Student: An arginine in a loop stands out at this site on the target, a plant homolog of macrophage migration inhibitory factor. The binder is an antibody Fv, numbered sequentially along each chain.

Target: MPCLYISTNINLDGVNIDPIFSQATTAVSTIIGKPEKFVMVILKGSVPISFEGNKEPAAYAEIVSMGGINSEVKRKLINTLGTILQSNLSIPRTRFFLKVFDTTVFRTKSKM

Starting design: VH: QVQLQQSRAELARPGASVKMSCKASGYTLSAPEVQWVKQRPGQALEWIGYININIKTTKNNQKFKDKATLTADKSSSTAYMQLSSLTSDDSAVYYCARLVATEEYWGQGTTLTVSS VL: DIVLTQSPAILSVTPGDSVSLSCRASQSIRDELHWYQQRSHESPRLLITYAMDLQSGIPSRFSGNGSGTDFTLNINSVETEDFGMYFCQQVFTYPYTFGGGTKLEIK

This is the structural model for those sequences.
């Protein structure tokens, strides 16, 4: 089950965050190839963040998935999630960081 | 489907100001960052800046810092751009654009003609 | 500001030809380059995001590649509706900037 955890210094009080949840859920589901009902999205605002010696808009995210991860998937995840955060919260793409954790246990190629 | 409706063409004299609008319909709050772009006839596109309607933040290209003022009305989902101290160099088509997830929606453009 | 240099400025072809349009950035922009088509008197139309991601509804004859400073838009077997202007845009850092464009015209 993919889990996406987003931390940002943007104050989300009074902001409609439902579009962020729906857009992020669809993006993770489509890119990783897992049904939307298995995707969890956690969004935490007002987290103090320092980057480049300043507190300008930024976000840090982690995604944990058992399977569905390769270099192309990672590229698409950072690009699409970065666009979602920029379009909704005006967070610059250069101030968004994504860490991807693949919890797949490696196996021999017995099925191939 | 999201549509971006821009205000009508403007004719203005040098030294005047104009204010043009960009209103979203269809999916009105799904992508609150509105970007503005200038295109003079036969020339490349120039990025003016953005305004986020929901959190009311702006970013301007330094080139347009004293030319373009970006504002918004959250209740009507409308972004505005005011151009001041008009010269003939401001004659152009001005576009607004919004991203919805990985899709980009463009207004039809507002033509500004500045003539003496 | 990041300068994007597009070449050639004009590309004259016959329908059915395959073409490549170049966009070169003045510094690395990773993969943060978009490609637009603009037909006469129309708003720009997004074709490709992040160098290689084809947008929904865009024909598969369009493709993109590149990273860093050198980027290419490919049109395999040009069709008559493909003639017009093509622009690249960097979205790596503010201010966002556009290339000067390539005009694709019928020979």
């Amino acid at each position: 089950m993919p889990c996406l955890y987003i931390s940002t210094n943007i104050n989300l009080d009074g902001v409609n965050i439902d579009p962020i949840f729906s857009q992020a859920t669809t993006a993770v589901s489509t890119i990783i190839g897992k049904p939307e009902k298995f995707v969890m999205v956690i969004l935490k605002g007002s987290v103090p963040i320092s980057f480049e010696g300043n507190k300008e808009p930024a976000a840090y995210a982690e995604i944990v998935s058992m399977g569905g991860i390769n270099s192309e998937v990672k590229r698409k995840l950072i690009n699409t999630l970065g666009t979602i955060l920029q379009s909704n919260l005006s967070i610059p793409r250069t101030r968004f960081f994504l860490k991807v954790f693949d919890t797949t246990v490696f196996r021999t190629k017995s099925k191939m | 489907q999201v549509q971006l409706q821009q205000s009508r063409a403007e004719l203005a004299r040098p030294g005047a100001s104009v204010k043009m609008s960009c209103k979203a319909s269809g999916y009105t709050l799904s992508a609150p960052e509105v970007q503005w772009v200038k295109q003079r006839p036969g020339q490349a596109l120039e990025w003016i800046g953005y305004i986020n309607i929901n959190i009311k933040t702006t970013k301007n290209n330094q080139k347009f810092k004293d030319k373009a003022t970006l504002t918004a009305d959250k209740s009507s989902s409308t972004a505005y751009m005011q151009l001041s101290s008009l010269t003939s160099d401001d004659s152009a088509v001005y576009y607004c654009a919004r991203l919805v997830a990985t899709e980009e929606y463009w207004g039809q453009g507002t033509t500004l003609t500045v003539s003496s | 500001d990041i300068v994007l240099t597009q070449s050639p400025a004009i590309l004259s072809v016959t329908p059915g030809d395959s073409v490549s349009l170049s966009c070169r950035a003045s510094q690395s922009i990773r993969d943060e380059l978009h490609w637009y088509q603009q037909r006469s008197h129309e708003s720009p139309r997004l074709l490709i995001t992040y160098a290689m991601d084809l947008q929904s509804g865009i024909p598969s004859r369009f493709s993109g590649n590149g990273s860093g400073t050198d980027f290419t838009l490919n049109i395999n077997s040009v069709e008559t509706e493909d003639f017009g202007m093509y622009f690249c845009q960097q979205v790596f850092t503010y201010p966002y900037t556009f290339g000067g464009g390539t005009k694709l015209e019928i020979k």

Tutor: That is target Arg93, which meets VL, while VH lies against target Gln86 to Ser90. All structures and effects here come from a prediction model, and real binding may differ.

Student: Summarise what VH Tyr50His with VL Tyr50Leu does to binding.

Tutor: Predicted binding is unaltered, so the start remains the incumbent. The histidine lets go of target Ser90. The leucine still rests on target Asn79 and Arg93 but cannot make the tyrosine's hydrogen bonds to Thr83 and Arg93, which suggests those are dispensable here.

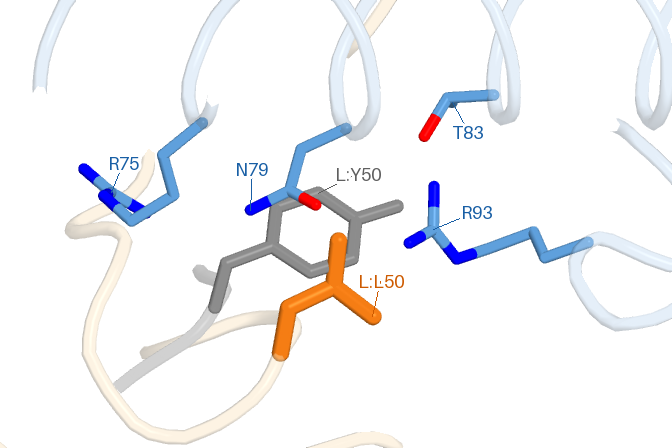
VL Tyr50Leu near target Arg75, Asn79, Thr83 and Arg93, with the old side chain gray, the new one orange and the target blue. The close-ups each come from a single predicted structure, whose polar contacts are dashed; the text goes by what most predictions agree on, which may be fewer bonds.

Student: Rate VH Thr57Asp with VL Tyr50Ile/Tyr96Trp: helps, hurts or neutral?

Tutor: Neutral, by prediction. The isoleucine covers target Asn79 and Arg93 much as leucine does. The tryptophan trades a hydrogen bond to target Gln86 for packing, and VH position 57 still only grazes target Ser90.

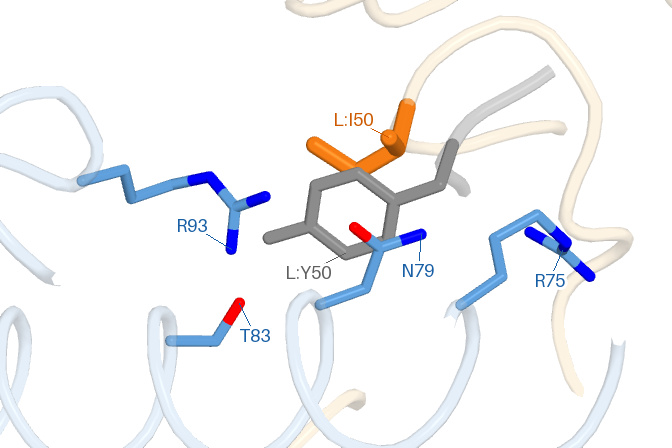
VL Tyr50Ile near target Arg75, Asn79, Thr83 and Arg93.

Student: With VH Thr57Tyr and VL Phe92Tyr, would binding get stronger?

Tutor: No, it is expected to weaken. VH Tyr57 reaches further than threonine, hydrogen bonding to target Glu56 and lying against Pro57 and Ser90, while VL position 92 stays on target Thr94. These contacts don't explain the decline.

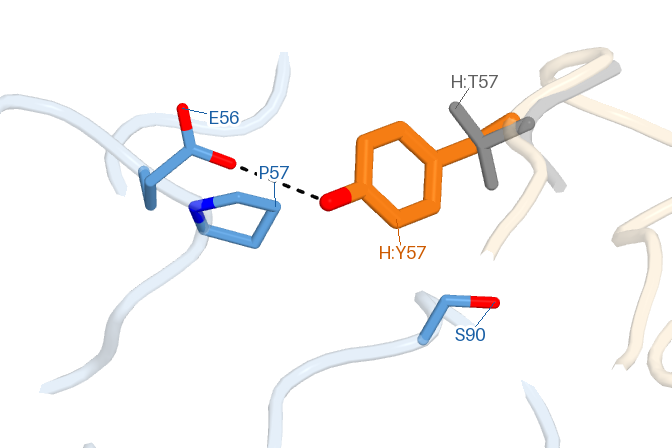
VH Thr57Tyr near target Glu56, Pro57 and Ser90.

Student: Does VH Leu29Arg/Thr57Asn with VL Tyr50Asp improve recognition?

Tutor: No, modelled recognition is unaffected. The aspartate replaces the tyrosine's hydrogen bonds with a salt bridge to target Arg93, perhaps an even exchange. Both VH positions are marginal before and after.

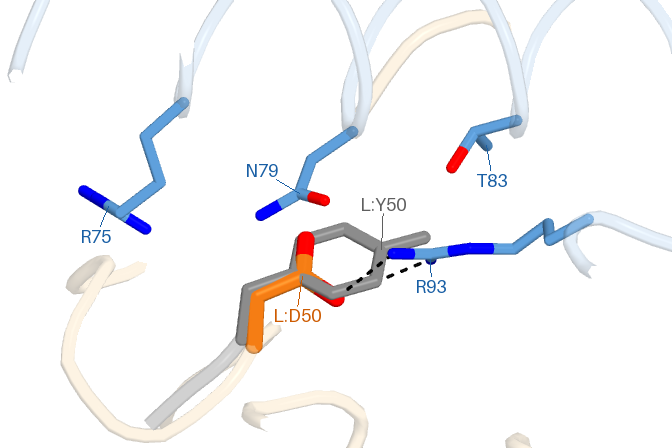
VL Tyr50Asp near target Arg75, Asn79, Thr83 and Arg93.

Student: Does VH Asn54Gln/Glu104Met make a weaker binder?

Tutor: It is predicted to be stronger, in fact, and becomes the incumbent. VH Asn54 has no stable contact, but glutamine, one methylene longer, reaches target Val15 and Asn16 and hydrogen bonds to the Asn16 backbone. That reach plausibly helps, though VH Met104, off the interface, could contribute indirectly.

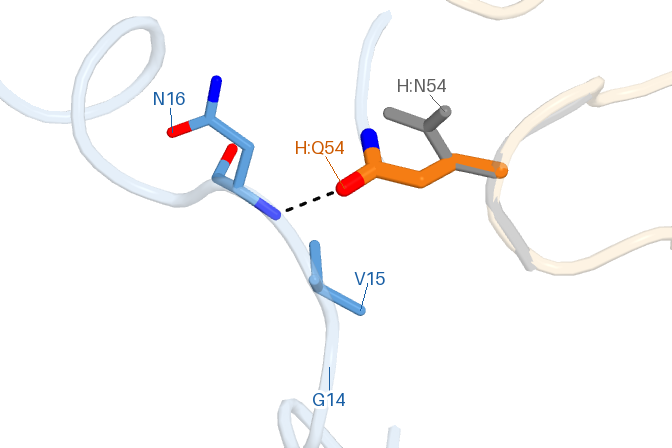
VH Asn54Gln near target Gly14, Val15 and Asn16.

Student: Is VL Arg30Tyr/Tyr50Lys an upgrade or a downgrade?

Tutor: A large predicted downgrade, and the binder shifts on the target. VL position 30 loses a faint contact with target Arg93, and the lysine puts positive charge beside that arginine where tyrosine hydrogen bonded to it. Repulsion is a likely cause, since mutants with leucine, isoleucine or aspartate there hold level.

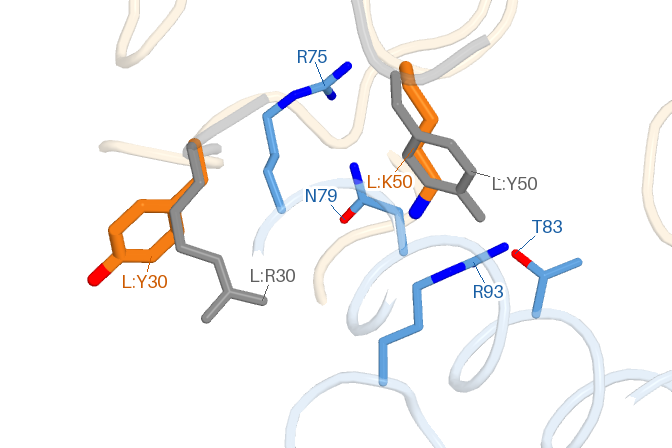
VL Arg30Tyr/Tyr50Lys near target Arg75, Asn79, Thr83 and Arg93.

Student: Sum up the effect of VH Ala31Asp/Ile55Leu.

Tutor: Computed binding stays about the same. Where alanine brushes target Ser87, aspartate hydrogen bonds to Gln23, Ser87 and Asn88. The leucine adds target Ile10 to the existing Leu89 contact. The cost of stripping water from a carboxylate may offset the new bonds.

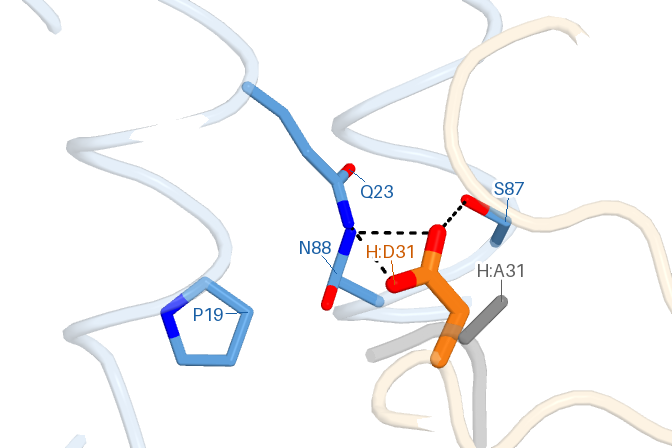
VH Ala31Asp near target Pro19, Gln23, Ser87 and Asn88.

Student: Does VH Pro32Leu with VL Asp31Tyr/Tyr94Gly help or hurt?

Tutor: It hurts predicted binding. VH position 32 stays on target Asn88, but VL position 31 gives up a salt bridge to target Arg75 and a hydrogen bond to Asn79. Glycine abandons the tyrosine's contacts with target Gln86 and Pro92, and VH Glu33 loses its bond to target Ser90. Any of these could matter.

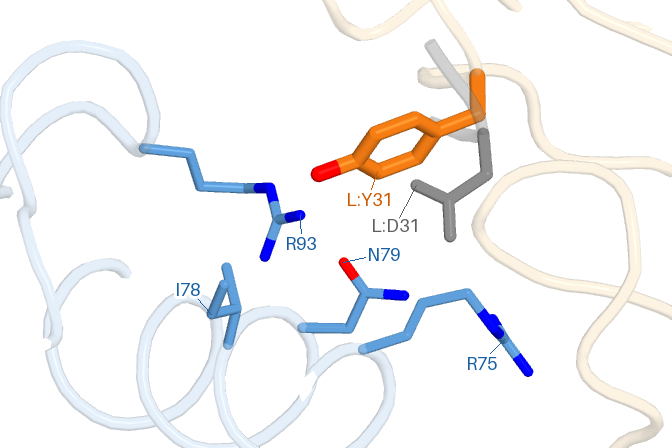
VL Asp31Tyr near target Arg75, Ile78, Asn79 and Arg93.

Student: Would VH Tyr50Asp/Asn52Gln strengthen binding?

Tutor: No, it is expected to weaken sharply. VH Asn52 bridges the target's Asn88 backbone and Ser90, whereas glutamine keeps only the Asn88 bond. The aspartate leaves Ser90, and VH Glu33 loses its bond there too. The network around that serine seems to unravel.

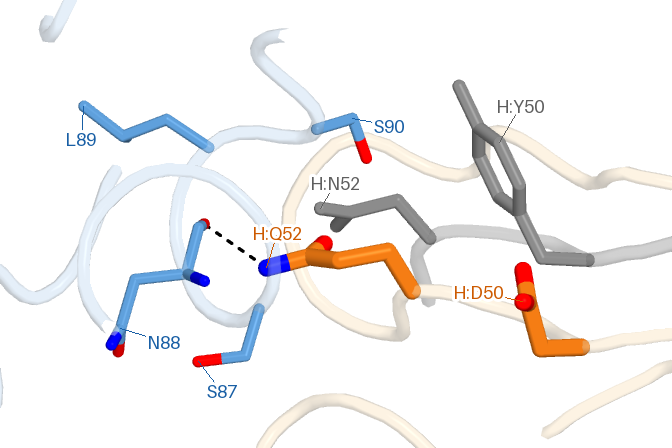
VH Tyr50Asp/Asn52Gln near target Ser87, Asn88, Leu89 and Ser90.

Student: Does VH Ala31Ser/Thr102Ser confer better recognition?

Tutor: No, modelled recognition worsens. VH Ser31 gains a hydrogen bond to target Ser87, while VH position 102 loses a light touch on target Thr80. VL Tyr94 also drops its bond to target Gln86, but such small changes give no clear cause.

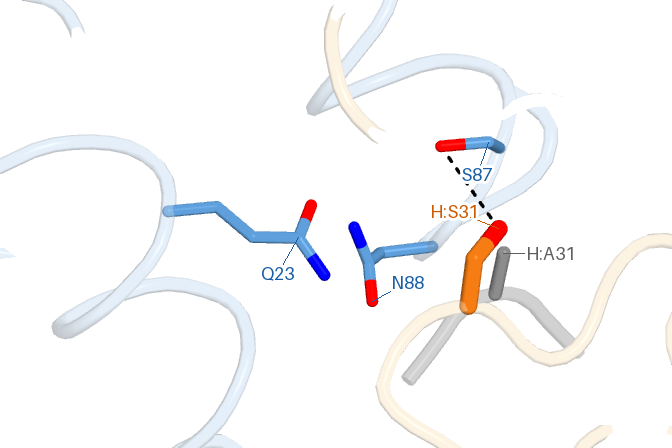
VH Ala31Ser near target Gln23, Ser87 and Asn88.

Student: Is the mutant with VH Asn52Ser and VL Tyr94Met a weaker binder?

Tutor: Yes, far weaker in the prediction. The shorter serine keeps target Ser90 but misses the Asn88 backbone, and methionine loses target Gln86 and Pro92. VH Glu33 also loses its bonds to target Ser87 and Ser90. Asparagine may be just the length to bridge its partners, though neither replacement comes alone.

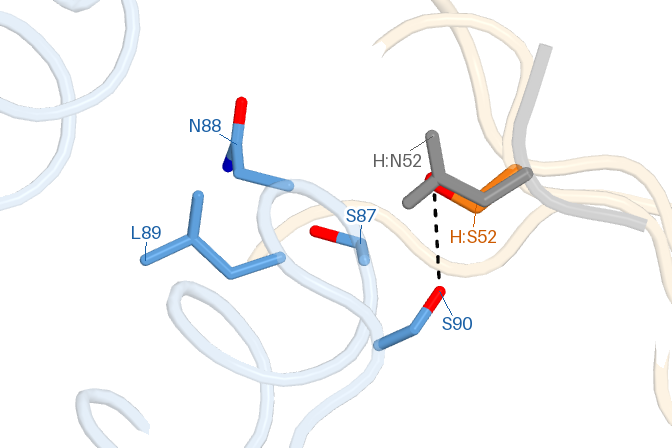
VH Asn52Ser near target Ser87, Asn88, Leu89 and Ser90.

Student: Upgrade or downgrade for VH Glu33Ser with VL Tyr50Trp?

Tutor: A predicted downgrade. Serine retains the backbone bond to target Ser87 but falls short of Gln86 and Ser90. Tryptophan covers target Asn79 and Arg93 without the tyrosine's hydrogen bonds. Other mutants tolerate losing those, so the serine's short reach or the tryptophan's bulk is more suspect.

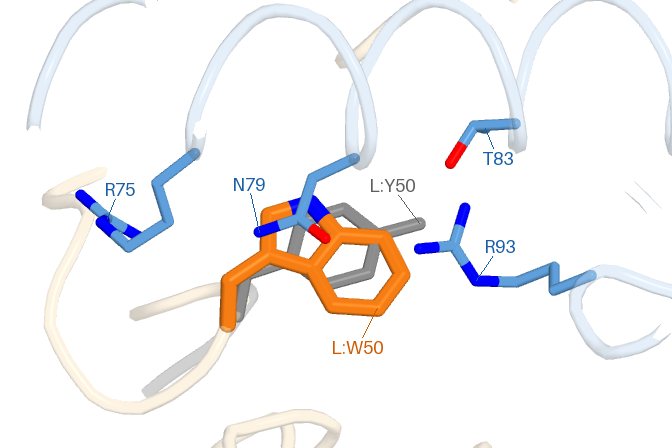
VL Tyr50Trp near target Arg75, Asn79, Thr83 and Arg93.

Student: What is the consequence of VL Asp53Tyr/Tyr94Gln?

Tutor: Reduced binding is expected. VL Tyr53 settles on target Lys76, removing a negative charge near Glu72, but both VL Asp53's and VL Asp31's salt bridges to target Arg75 disappear. The glutamine holds neither target Gln86 nor Pro92. The losses apparently outweigh the relief.

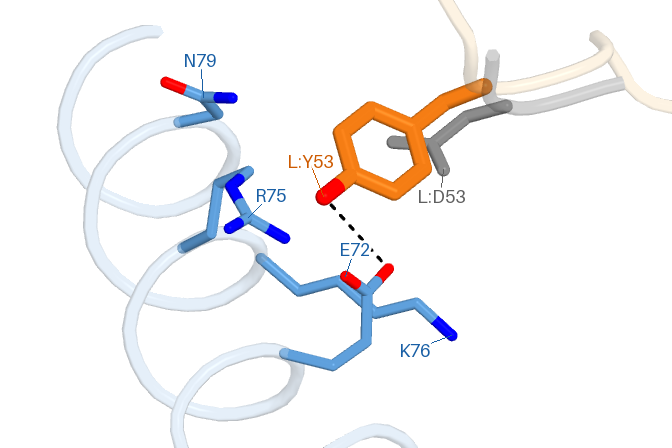
VL Asp53Tyr near target Glu72, Arg75, Lys76 and Asn79.

Student: How do you rate VH Lys56Asn/Leu99Gln?

Tutor: It helps predicted binding and becomes the incumbent. VH position 56 has no stable contact either way, and glutamine sits against target Thr83 as leucine does. An amide may suit these polar surroundings, but the contacts leave the gain unexplained.

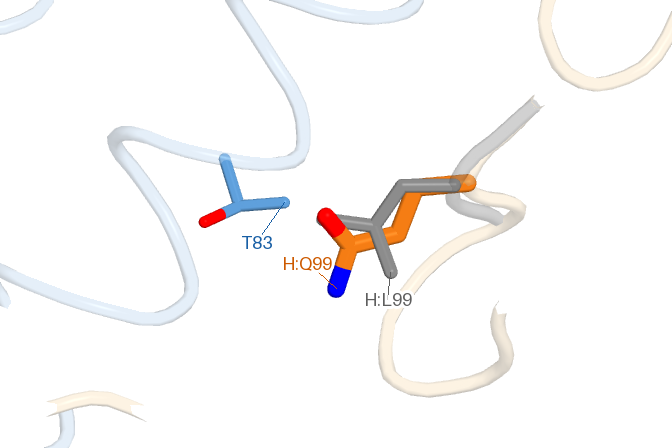
VH Leu99Gln near target Thr83.

Student: If the binder carried VH Ile55Leu with VL Glu32Leu/Phe92Lys, would it bind more strongly?

Tutor: Yes, by prediction, making this the incumbent. VH Leu55 extends from target Leu89 to Ile10, a good hydrophobic match. VL Leu32 lies along target Arg93 in place of a salt bridge, and lysine takes over the contact with target Thr94. Since VH Ile55Leu brings no gain alongside VH Ala31Asp, the VL mutations may well contribute.

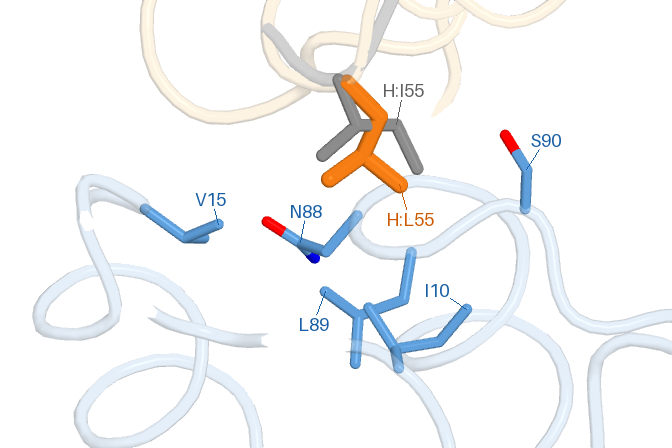
VH Ile55Leu near target Ile10, Val15, Asn88, Leu89 and Ser90.

Student: Does VH Glu33Gln/Thr102Val improve recognition?

Tutor: No, computed recognition is unaffected. Glutamine preserves the bonds to target Ser87 and Ser90 and adds one to the Gln86 backbone, suggesting that reach matters more than charge there. Valine sits more closely on target Thr80, while VL Tyr94 slips off target Pro92.

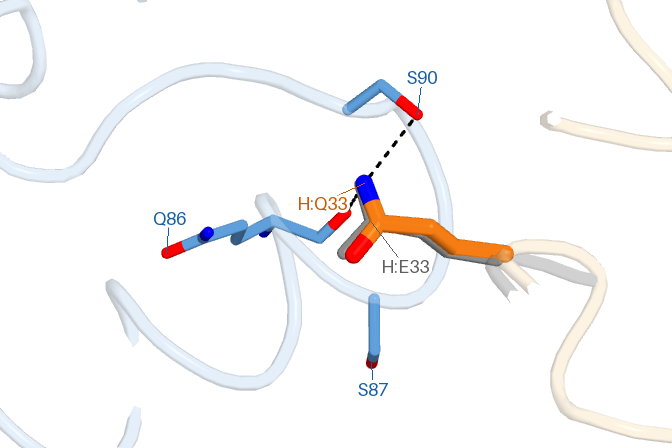
VH Glu33Gln near target Gln86, Ser87 and Ser90.

Student: Which design is best overall?

Tutor: The incumbent, with VH Asn54Gln/Ile55Leu/Lys56Asn/Leu99Gln/Glu104Met and VL Glu32Leu/Phe92Lys. It is predicted to bind far better than the start, with a confidently modelled interface.

Final design: VH: QVQLQQSRAELARPGASVKMSCKASGYTLSAPEVQWVKQRPGQALEWIGYINIQLNTTKNNQKFKDKATLTADKSSSTAYMQLSSLTSDDSAVYYCARQVATEMYWGQGTTLTVSS VL: DIVLTQSPAILSVTPGDSVSLSCRASQSIRDLLHWYQQRSHESPRLLITYAMDLQSGIPSRFSGNGSGTDFTLNINSVETEDFGMYFCQQVKTYPYTFGGGTKLEIK

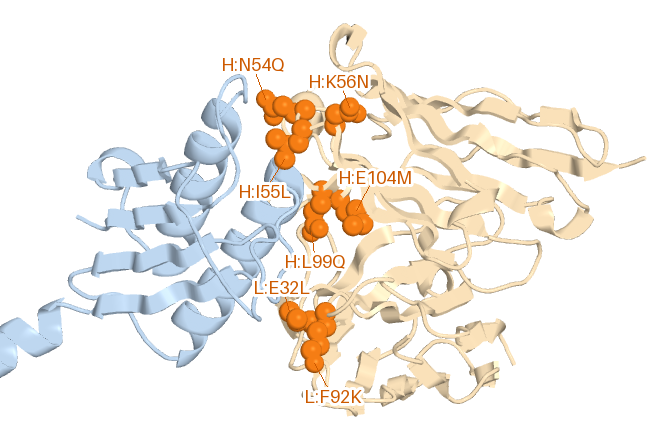
The whole final complex, with the target pale blue, the binder pale orange and side chains that differ from the start as orange spheres.

Student: What does this target want from a binder?

Tutor: The predictions favor well-fitted hydrogen bonding to target Gln86 through Ser90, from glutamate or glutamine at VH 33, asparagine at VH 52 and tyrosine at VL 94. Beside that, they favor glutamine at VH 54 reaching target Asn16, an aliphatic VH 55 on target Leu89 and glutamine at VH 99 on target Thr83. Aspartates at VL 31 and 53 suit target Asn79 and Arg75, while target Arg93 accepts packing or an acidic partner from VL 32 and 50.

They disfavor positive charge at VL 50, a different length at VH 52, a short side chain at VH 33 and replacing VL Tyr94, and extra hydrogen bonds from VH 31 or 57 bring no evident reward. Because every mutant combines mutations, each of these preferences is an inference.